# Redesigning an antibody Fv against a Mesorhizobium killer protein

The starting design is an antibody Fv set against a largely helical patch of a plasmid maintenance system killer protein from an unclassified Mesorhizobium.

Target: MLTYFSYQRLSSSMKVRFARKIDALVETDQANSTGLPAGVIASARTKLQFIRGARDERDLRQWTSLHFKRLKGDTNECSIRLNDQYRMHFTLDSSCQPNEIEVTFIGDPH

Starting Fv: VH: QVQLQESGPGLVKPSQTLSLTCSFSGFSLSTGFVSVGWIRQPSGKGLEWLAHIESDDTKAYNPSLKSRLTISKDTSKNQVSLKITSVTAADTAVYFCARSTLQGNPGADWGQGTLVTVSS VL: DIQMTQSTSSLSASVGDRVTITCRASQDIEDFLSWYQQKPGKAVKLLIYYADDLQSGVPSRFSGSGSGTDYTLTISSLQQEDFATYFCLQRYSDSLTFGQGTKLEIK

Here is the predicted structure of the unmutated complex.
């Protein structure tokens, strides 16, 4: 049973792509090749699932576990928290429908 | 159909710990884009948000009350619990639990509320 | 904390009236504003989220507007069942805060 709800979620989901091929592995069976800790990989997968289910930035800002913020001093780059030390950075293009996200970095930005 | 129901002790003595349970049906808090929160309303007054918990166990607390609050979930029982320590008469209120979803603010779906009175 | 102010605590109106209820935030909340309806003995009902998005199942006579710090709930033609208390809520910050409420009473 493919429900109407499941279909609508897919058609309104944000599109996600990766600037770095190494980061794209996080959602594949080759995630160990990223060099990220296993807990960070799991967190990134969960957070990307949230992003793919979101309509736009408003949904991202509302969800506490993301700790979404726009990065300082520049235009489109955003950050979400994966754990105490690790972050995911991305750009968000709200001029597209669905909105598009390009993941630019997964790691410890310190 | 989404339903939430609060249960509590009705009466609590000052300095004790108030324990509240939100039992729900029609959704799960084990996965997905869902949270359950607690809001209270003293008699004749406005609403005050207390805490919420998300399906990944991420928690948020009202900072003015944070030292006294503990929120937790039991996903196998479809329950969320709130504890408030060291209660006083100021904690007398109707207590509500509410569900939030990906697109909504807290309170897309609310319970009916349960009255808790703090009295000696 | 962001304070939410509903400057009118009580408002009298008649069936058929156009009613506006206002809410002011102590800082720009970028449309992260919701409106709720509360009646005695009933569950609180979400009406509007993201300042102007109508919740599913809410009658179209309800609408939201505003931006920045100033937000408005409008009921275009008041019905008997609309007599209730109305609250705004901000979720721009991690510390959610409600307005004090506006009670809409029958005139």
């Amino acid at each position: 049973m493919l429900t109407y709800f499941s279909y609508q979620r897919l058609s309104s989901s944000m599109k996600v792509r990766f600037a770095r091929k190494i980061d794209a592995l996080v959602e594949t069976d080759q995630a160990n090749s990223t060099g990220l800790p296993a807990g960070v990989i799991a967190s990134a997968r969960t957070k990307l699932q949230f992003i793919r289910g979101a309509r736009d930035e408003r949904d991202l800002r509302q969800w506490t576990s993301l700790h979404f913020k726009r990065l300082k001093g520049d235009t489109n780059e955003c950050s979400i928290r994966l754990n105490d030390q690790y972050r995911m950075h991305f750009t968000l293009d709200s001029s597209c429908q669905p909105n598009e996200i390009e993941v630019t970095f997964i790691g410890d930005p310190h | 159909q989404v339903q939430l129901q609060e249960s509590g002790p009705g009466l609590v003595k000052p300095s004790q710990t108030l324990s509240l349970t939100c039992s729900f049906s029609g959704f799960s808090l084990s996965t997905g884009f869902v949270s359950v929160g607690w809001i209270r309303q003293p008699s004749g007054k406005g609403l005050e948000w207390l805490a919420h918990i998300e399906s990944d166990d991420t928690k948020a607390y009202n900072p003015s009350l944070k030292s006294r609050l503990t929120i937790s979930k039991d996903t196998s029982k479809n329950q969320v619990s709130l504890k408030i320590t060291s209660v006083t008469a100021a904690d007398t209120a109707v207590y509500f639990c509410a569900r939030s979803t990906l697109q909504g603010n807290p309170g897309a779906d609310w319970g009916q509320g349960t009255l808790v009175t703090v009295s000696s | 904390d962001i304070q939410m102010t509903q400057s009118t605590s009580s408002l009298s109106a008649s069936v058929g009236d156009r009613v506006t209820i206002t809410c002011r935030a102590s800082q720009d909340i970028e449309d992260f504003l919701s409106w709720y309806q509360q009646k005695p003995g009933k569950a609180v009902k979400l009406l509007i989220y993201y300042a102007d998005d109508l919740q599913s199942g809410v009658p179209s006579r309800f609408s939201g507007s505003g931006s920045g710090t100033d937000y408005t709930l409008t009921i275009s033609s008041l019905q008997q069942e609309d007599f209730a208390t109305y609250f705004c809520l901000q979720r721009y910050s991690d510390s959610l805060t409600f307005g004090q409420g506006t009670k809409l009473e029958i005139k």

Numbering is sequential along each chain. Every structure and binding outcome here is computed; nothing was measured.

The heavy chain covers target F50, loop residue W63, and neighboring T64 and S65. The light chain faces target R55, R58, D59, R61 and Q62.

## Mutant 1: heavy-chain D56S / light-chain Y92W

D56 in CDR-H2 hydrogen-bonds to target S65, while Y92 in CDR-L3 grazes target R61. The result is a predicted loss. The complex cannot be placed reliably, and either the shorter serine or the bulkier tryptophan could be responsible.

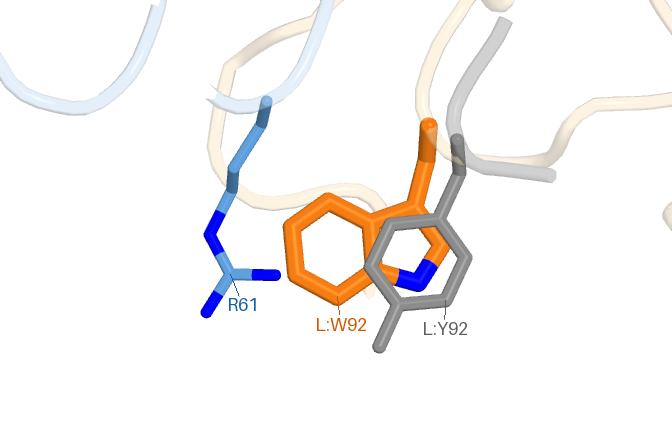
Light-chain Y92W near target R61, with the old side chain gray, the new one orange and target residues blue. Dashes in these pictures mark polar contacts in a single prediction; a bond that most other predictions lack is treated as absent in the text.

## Mutant 2: heavy-chain E54Q/D56S

E54 in CDR-H2 hydrogen-bonds along target W63, T64 and S65, including backbone atoms, and D56 bonds to S65. This pair gives a predicted loss, with no dependable binding mode. Removing both carboxylates may weaken that network, though neither replacement is tested alone.

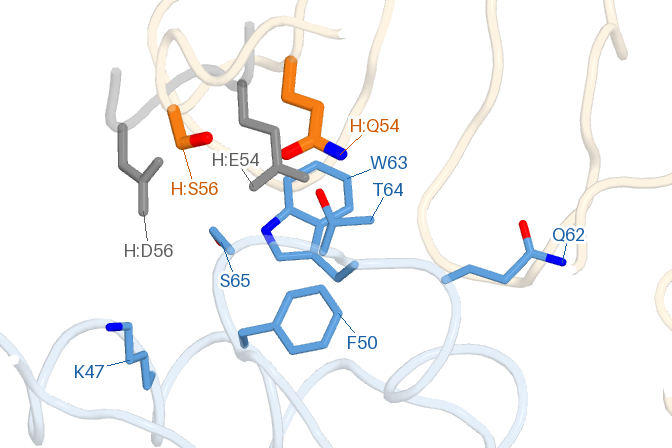
Heavy-chain E54Q/D56S with target W63, T64 and S65.

## Mutant 3: heavy-chain F33V/H52L

F33 in CDR-H1 rests against target Q49, F50 and W63, and H52 in CDR-H2 hydrogen-bonds to target T64. A predicted loss follows, and the docking becomes uncertain. Valine offers less surface than a ring, and leucine's side chain cannot hydrogen-bond, so both may contribute.

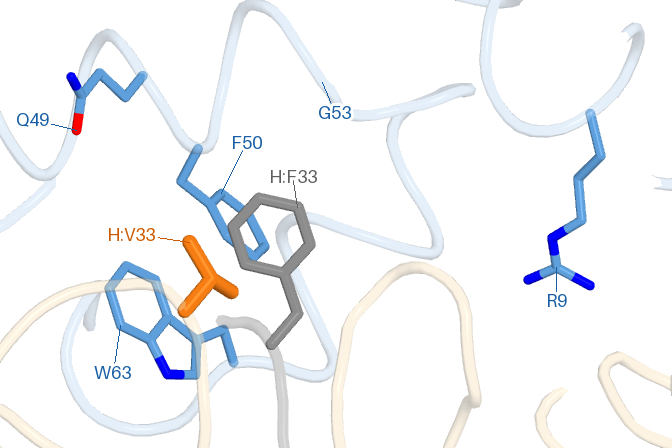
Heavy-chain F33V with target Q49, F50 and W63.

## Mutant 4: light-chain Y92D

Y92 has only marginal contact with target R61. Aspartate brings a predicted gain and joins the running best.

D92 itself merely brushes target Q62. Next door, the backbone of light-chain S93 gains a hydrogen bond to target T64, while light-chain R91 loses its packing against Q62. The benefit may come from how the loop settles around a smaller residue.

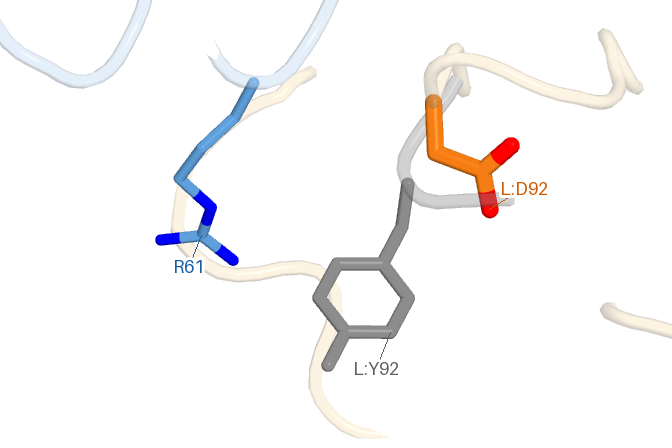
Light-chain Y92D near target R61.

## Mutant 5: heavy-chain T58L/K59T

In CDR-H2, T58 lies against target T64 and S65, and K59 skims T64. The predicted loss is large, leaving no trustworthy pose. Leucine may fit these small polar residues poorly, but K59T could also matter.

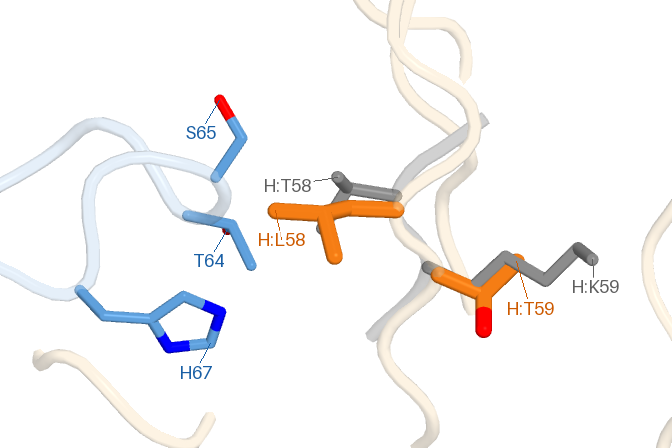
Heavy-chain T58L/K59T overlaid on the earlier pose, with target T64, S65 and H67.

## Mutant 6: light-chain F32W

F32 in CDR-L1 nestles against target R58, R61 and Q62. Tryptophan produces a predicted loss, and the Fv's placement becomes unclear. Both residues are aromatic, so the larger ring's fit is the likely problem.

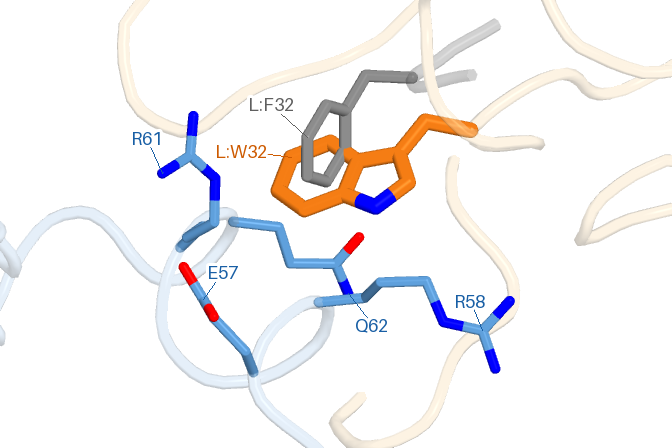
Light-chain F32W with target R58, R61 and Q62.

## Mutant 7: heavy-chain G32P/Q103R

G32 in CDR-H1 has no lasting target contact. Q103 in CDR-H3 hydrogen-bonds to target R55 and the backbone of G53. Together the replacements yield a predicted gain, and both are carried forward.

P32 now meets target T46, while R103 only brushes several residues, including target D59 and Q62. Heavy-chain F33 gives up Q49 and engages W63 and L66, and heavy-chain E54 loses hydrogen bonds to W63 and T64. Proline may steady CDR-H1, but its share cannot be separated from arginine's.

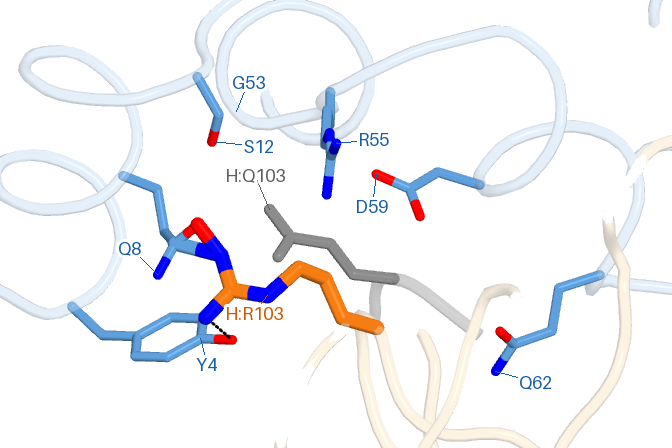
Heavy-chain Q103R with target G53, R55, D59 and Q62.

## Mutant 8: light-chain D53E

D53 in CDR-L2 currently forms a salt bridge with target R55. The prediction is essentially unchanged, so the running best keeps aspartate. Glutamate reaches both R55 and R58, and light-chain Y50 gains packing against target Q62. Either acid seems adequate, and added contacts need not mean a better design.

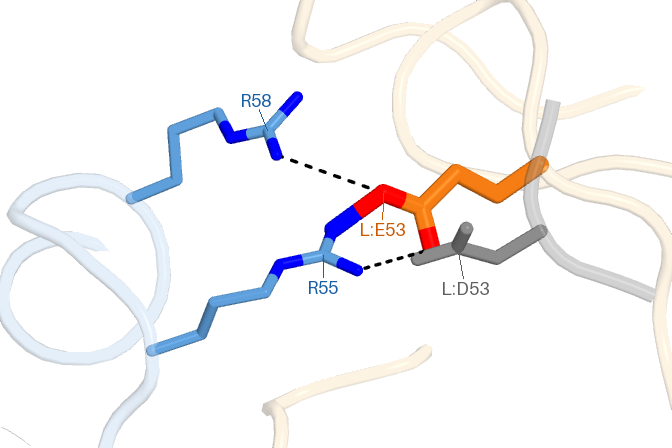
Light-chain D53E with target R55 and R58.

## Mutant 9: heavy-chain T101D / light-chain E30Q

The backbone of T101 in CDR-H3 hydrogen-bonds to target Q62, and E30 in CDR-L1 forms a salt bridge with target R61. A large predicted gain makes this the running best.

Q30 holds R61 through a hydrogen bond, and D101 just grazes target W63. Elsewhere in the heavy chain, F33 reaches T46, the R103 backbone bonds to W63, and N105 bonds to Q62, while L102 leaves F50. A resettled CDR-H3 could explain the gain, though neither replacement is isolated.

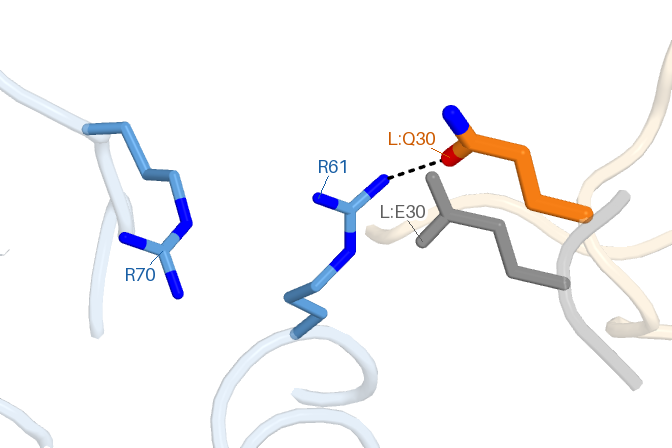
Light-chain E30Q with target R61 and R70.

## Mutant 10: heavy-chain R103S/G104Y

R103 now forms a salt bridge with target D59 and lies against R55 despite their like charges. G104 lightly contacts target Q62 and W63. The pair causes a large predicted loss, with no reliable pose. Serine cannot keep the salt bridge, and tyrosine may crowd the loop.

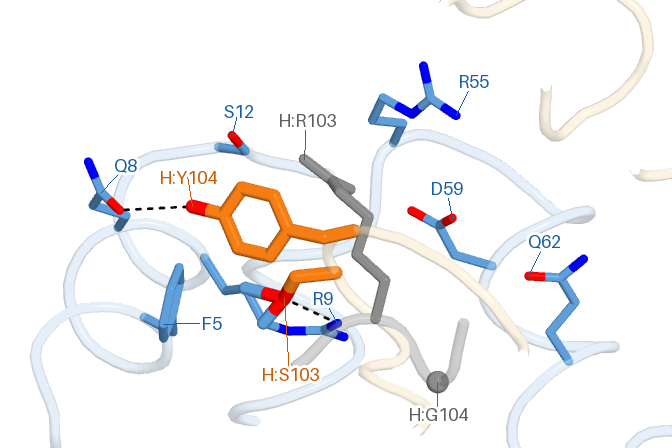
Heavy-chain R103S/G104Y with target R55, D59 and Q62.

## Mutant 11: heavy-chain S35G / light-chain D53Y

S35 in CDR-H1 sits against target W63, and D53 pairs with target R55. Here the predicted loss is large.

G35 hardly reaches W63. Y53 leans on R55 and hydrogen-bonds to R58, while light-chain Y50 loses its bond to the R58 backbone. Giving up the charge pair, thinning the contact with W63, or both may explain it.

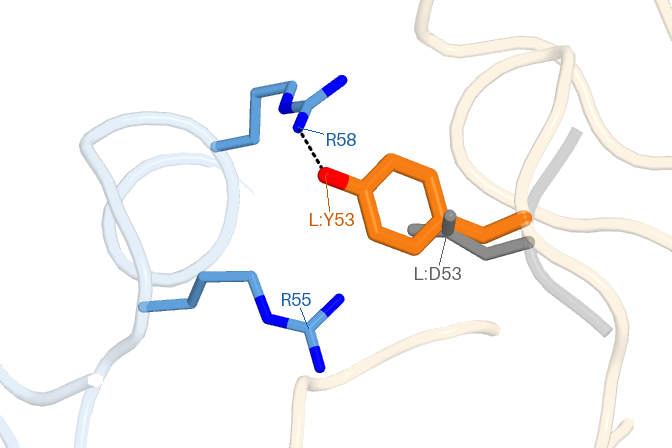
Light-chain D53Y with target R55 and R58.

## Mutant 12: heavy-chain P32E / light-chain S93G

P32 contacts target T46, and the S93 backbone hydrogen-bonds to target T64. Replacing both leads to a large predicted loss.

E32 grazes target S6, and G93 has no stable contact. New hydrogen bonds link heavy-chain T31 to S6 and light-chain R91 to T64, but heavy-chain F33 loses T46, K47 and L66. Both replacements add backbone freedom, which may unsettle the loops.

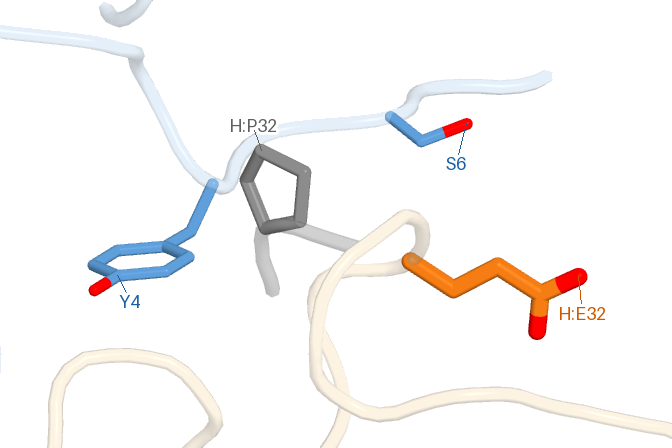
Heavy-chain P32E with target Y4 and S6, the earlier binder overlaid on the mutant's pose.

## Mutant 13: heavy-chain T58Y / light-chain Y50S

T58 touches target T64 and S65. Y50 in CDR-L2 lies against target R58 and Q62 and hydrogen-bonds to D59, Q62 and the R58–D59 backbone. The outcome is a large predicted loss, with the docking unresolved. Serine probably cannot span that network, and tyrosine may be too big at position 58.

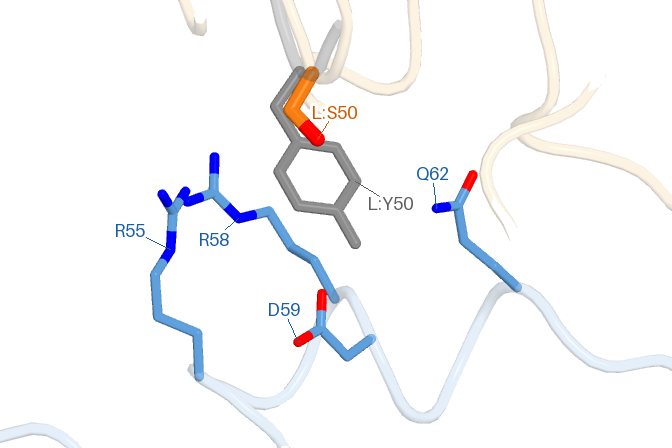
Light-chain Y50S overlaid on the earlier pose, with target R55, R58, D59 and Q62.

## Mutant 14: heavy-chain E54W/D101V

E54 hydrogen-bonds to target S65 and the T64–S65 backbone, while D101 skims target W63. A large predicted loss results, and no convincing pose emerges. Tryptophan cannot accept hydrogen bonds as a carboxylate does, and valine may also disturb CDR-H3.

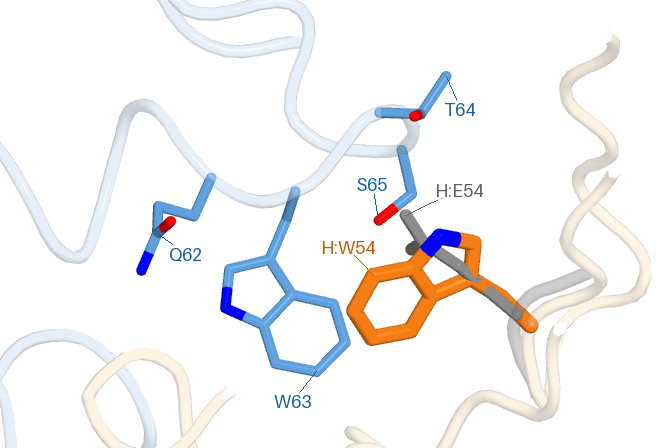
Heavy-chain E54W overlaid on the earlier pose, with target Q62, W63, T64 and S65.

## Mutant 15: heavy-chain F33I / light-chain S93W

F33 is surrounded by target T46, K47, F50, W63 and L66, and S93 bonds to target T64 through its backbone. This combination suffers a large predicted loss and cannot be docked with confidence. Isoleucine may fill the site less well than a flat ring, while tryptophan may displace CDR-L3.

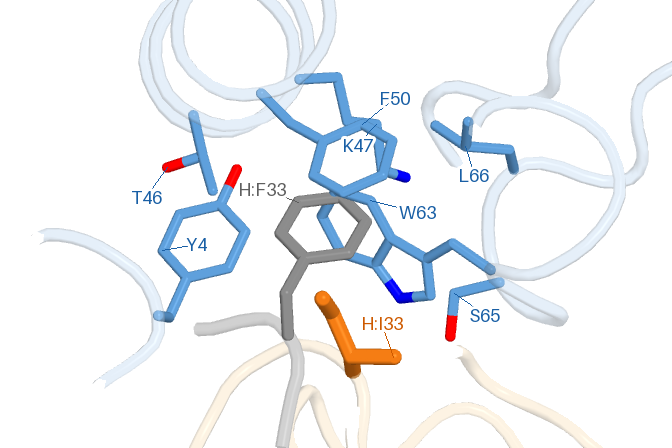
Heavy-chain F33I with target T46, K47, F50, W63 and L66.

## Mutant 16: heavy-chain G104L

G104 makes only faint contact with target Q62 and W63. Leucine alone causes a large predicted loss.

The pose shifts, with L104 against target Y4. Heavy-chain L102 picks up Q62 and W63, and E54 gains a bond to T64, but P32 loses T46 and F33 loses T46 and K47. As with G104Y, the loop may need glycine's small size or unusual backbone angles.

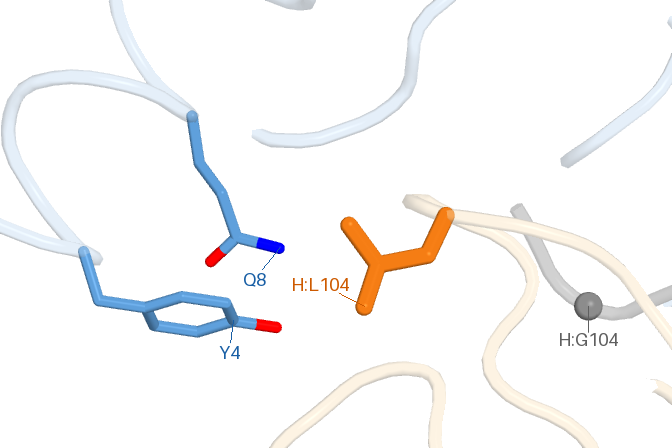
Heavy-chain G104L with target Y4 and Q8, the earlier binder overlaid on the mutant's pose.

## Mutant 17: heavy-chain F33R/V34E

F33 occupies the site around target F50, W63 and L66, and V34 brushes W63. The predicted loss is large, and the binding mode is uncertain. Charges probably suit this mostly hydrophobic spot poorly, and glutamate may also disrupt the loop's own packing.

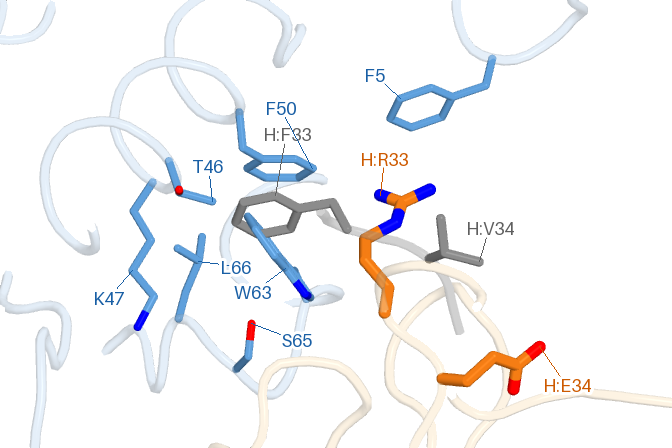
Heavy-chain F33R/V34E with target K47, F50, W63 and L66.

## The resulting design

The overall best is mutant 9, carrying heavy-chain G32P/T101D/Q103R and light-chain E30Q/Y92D. It shows a large predicted gain over the start and a confidently modelled interface.

Final Fv: VH: QVQLQESGPGLVKPSQTLSLTCSFSGFSLSTPFVSVGWIRQPSGKGLEWLAHIESDDTKAYNPSLKSRLTISKDTSKNQVSLKITSVTAADTAVYFCARSDLRGNPGADWGQGTLVTVSS VL: DIQMTQSTSSLSASVGDRVTITCRASQDIQDFLSWYQQKPGKAVKLLIYYADDLQSGVPSRFSGSGSGTDYTLTISSLQQEDFATYFCLQRDSDSLTFGQGTKLEIK

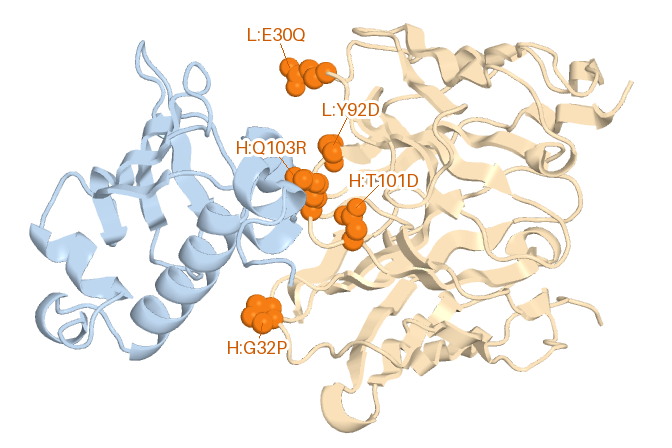
The whole final complex, with the target pale blue, the binder pale orange and side chains that differ from the start as orange spheres.

## What this target wants from a binder

On the heavy chain, the predictions favor phenylalanine at 33 against target F50, W63 and L66, with P32 beside T46 and S35 beside W63. Target T64 and S65 suit polar partners: H52, a carboxylate at 54 and a compact T58. CDR-H3 does best with D101, R103 paired with target D59, glycine at 104 and N105 bonding to Q62.

On the light chain, they favor F32 and Y50 against the R58–Q62 stretch, either acid at 53 for R55, and aspartate at 92, with R91 bonding to Q62 and S93 to T64. A neutral Q30 is enough for target R61.

The clearest things to avoid are extra bulk at light-chain 32 and heavy-chain 104, each a predicted loss on its own. The predictions also disfavor removing the aromatic rings at heavy-chain 33 and light-chain 50, or the acids at heavy-chain 54 and light-chain 53. Those lessons, like most preferences above, rest on paired replacements and are less certain.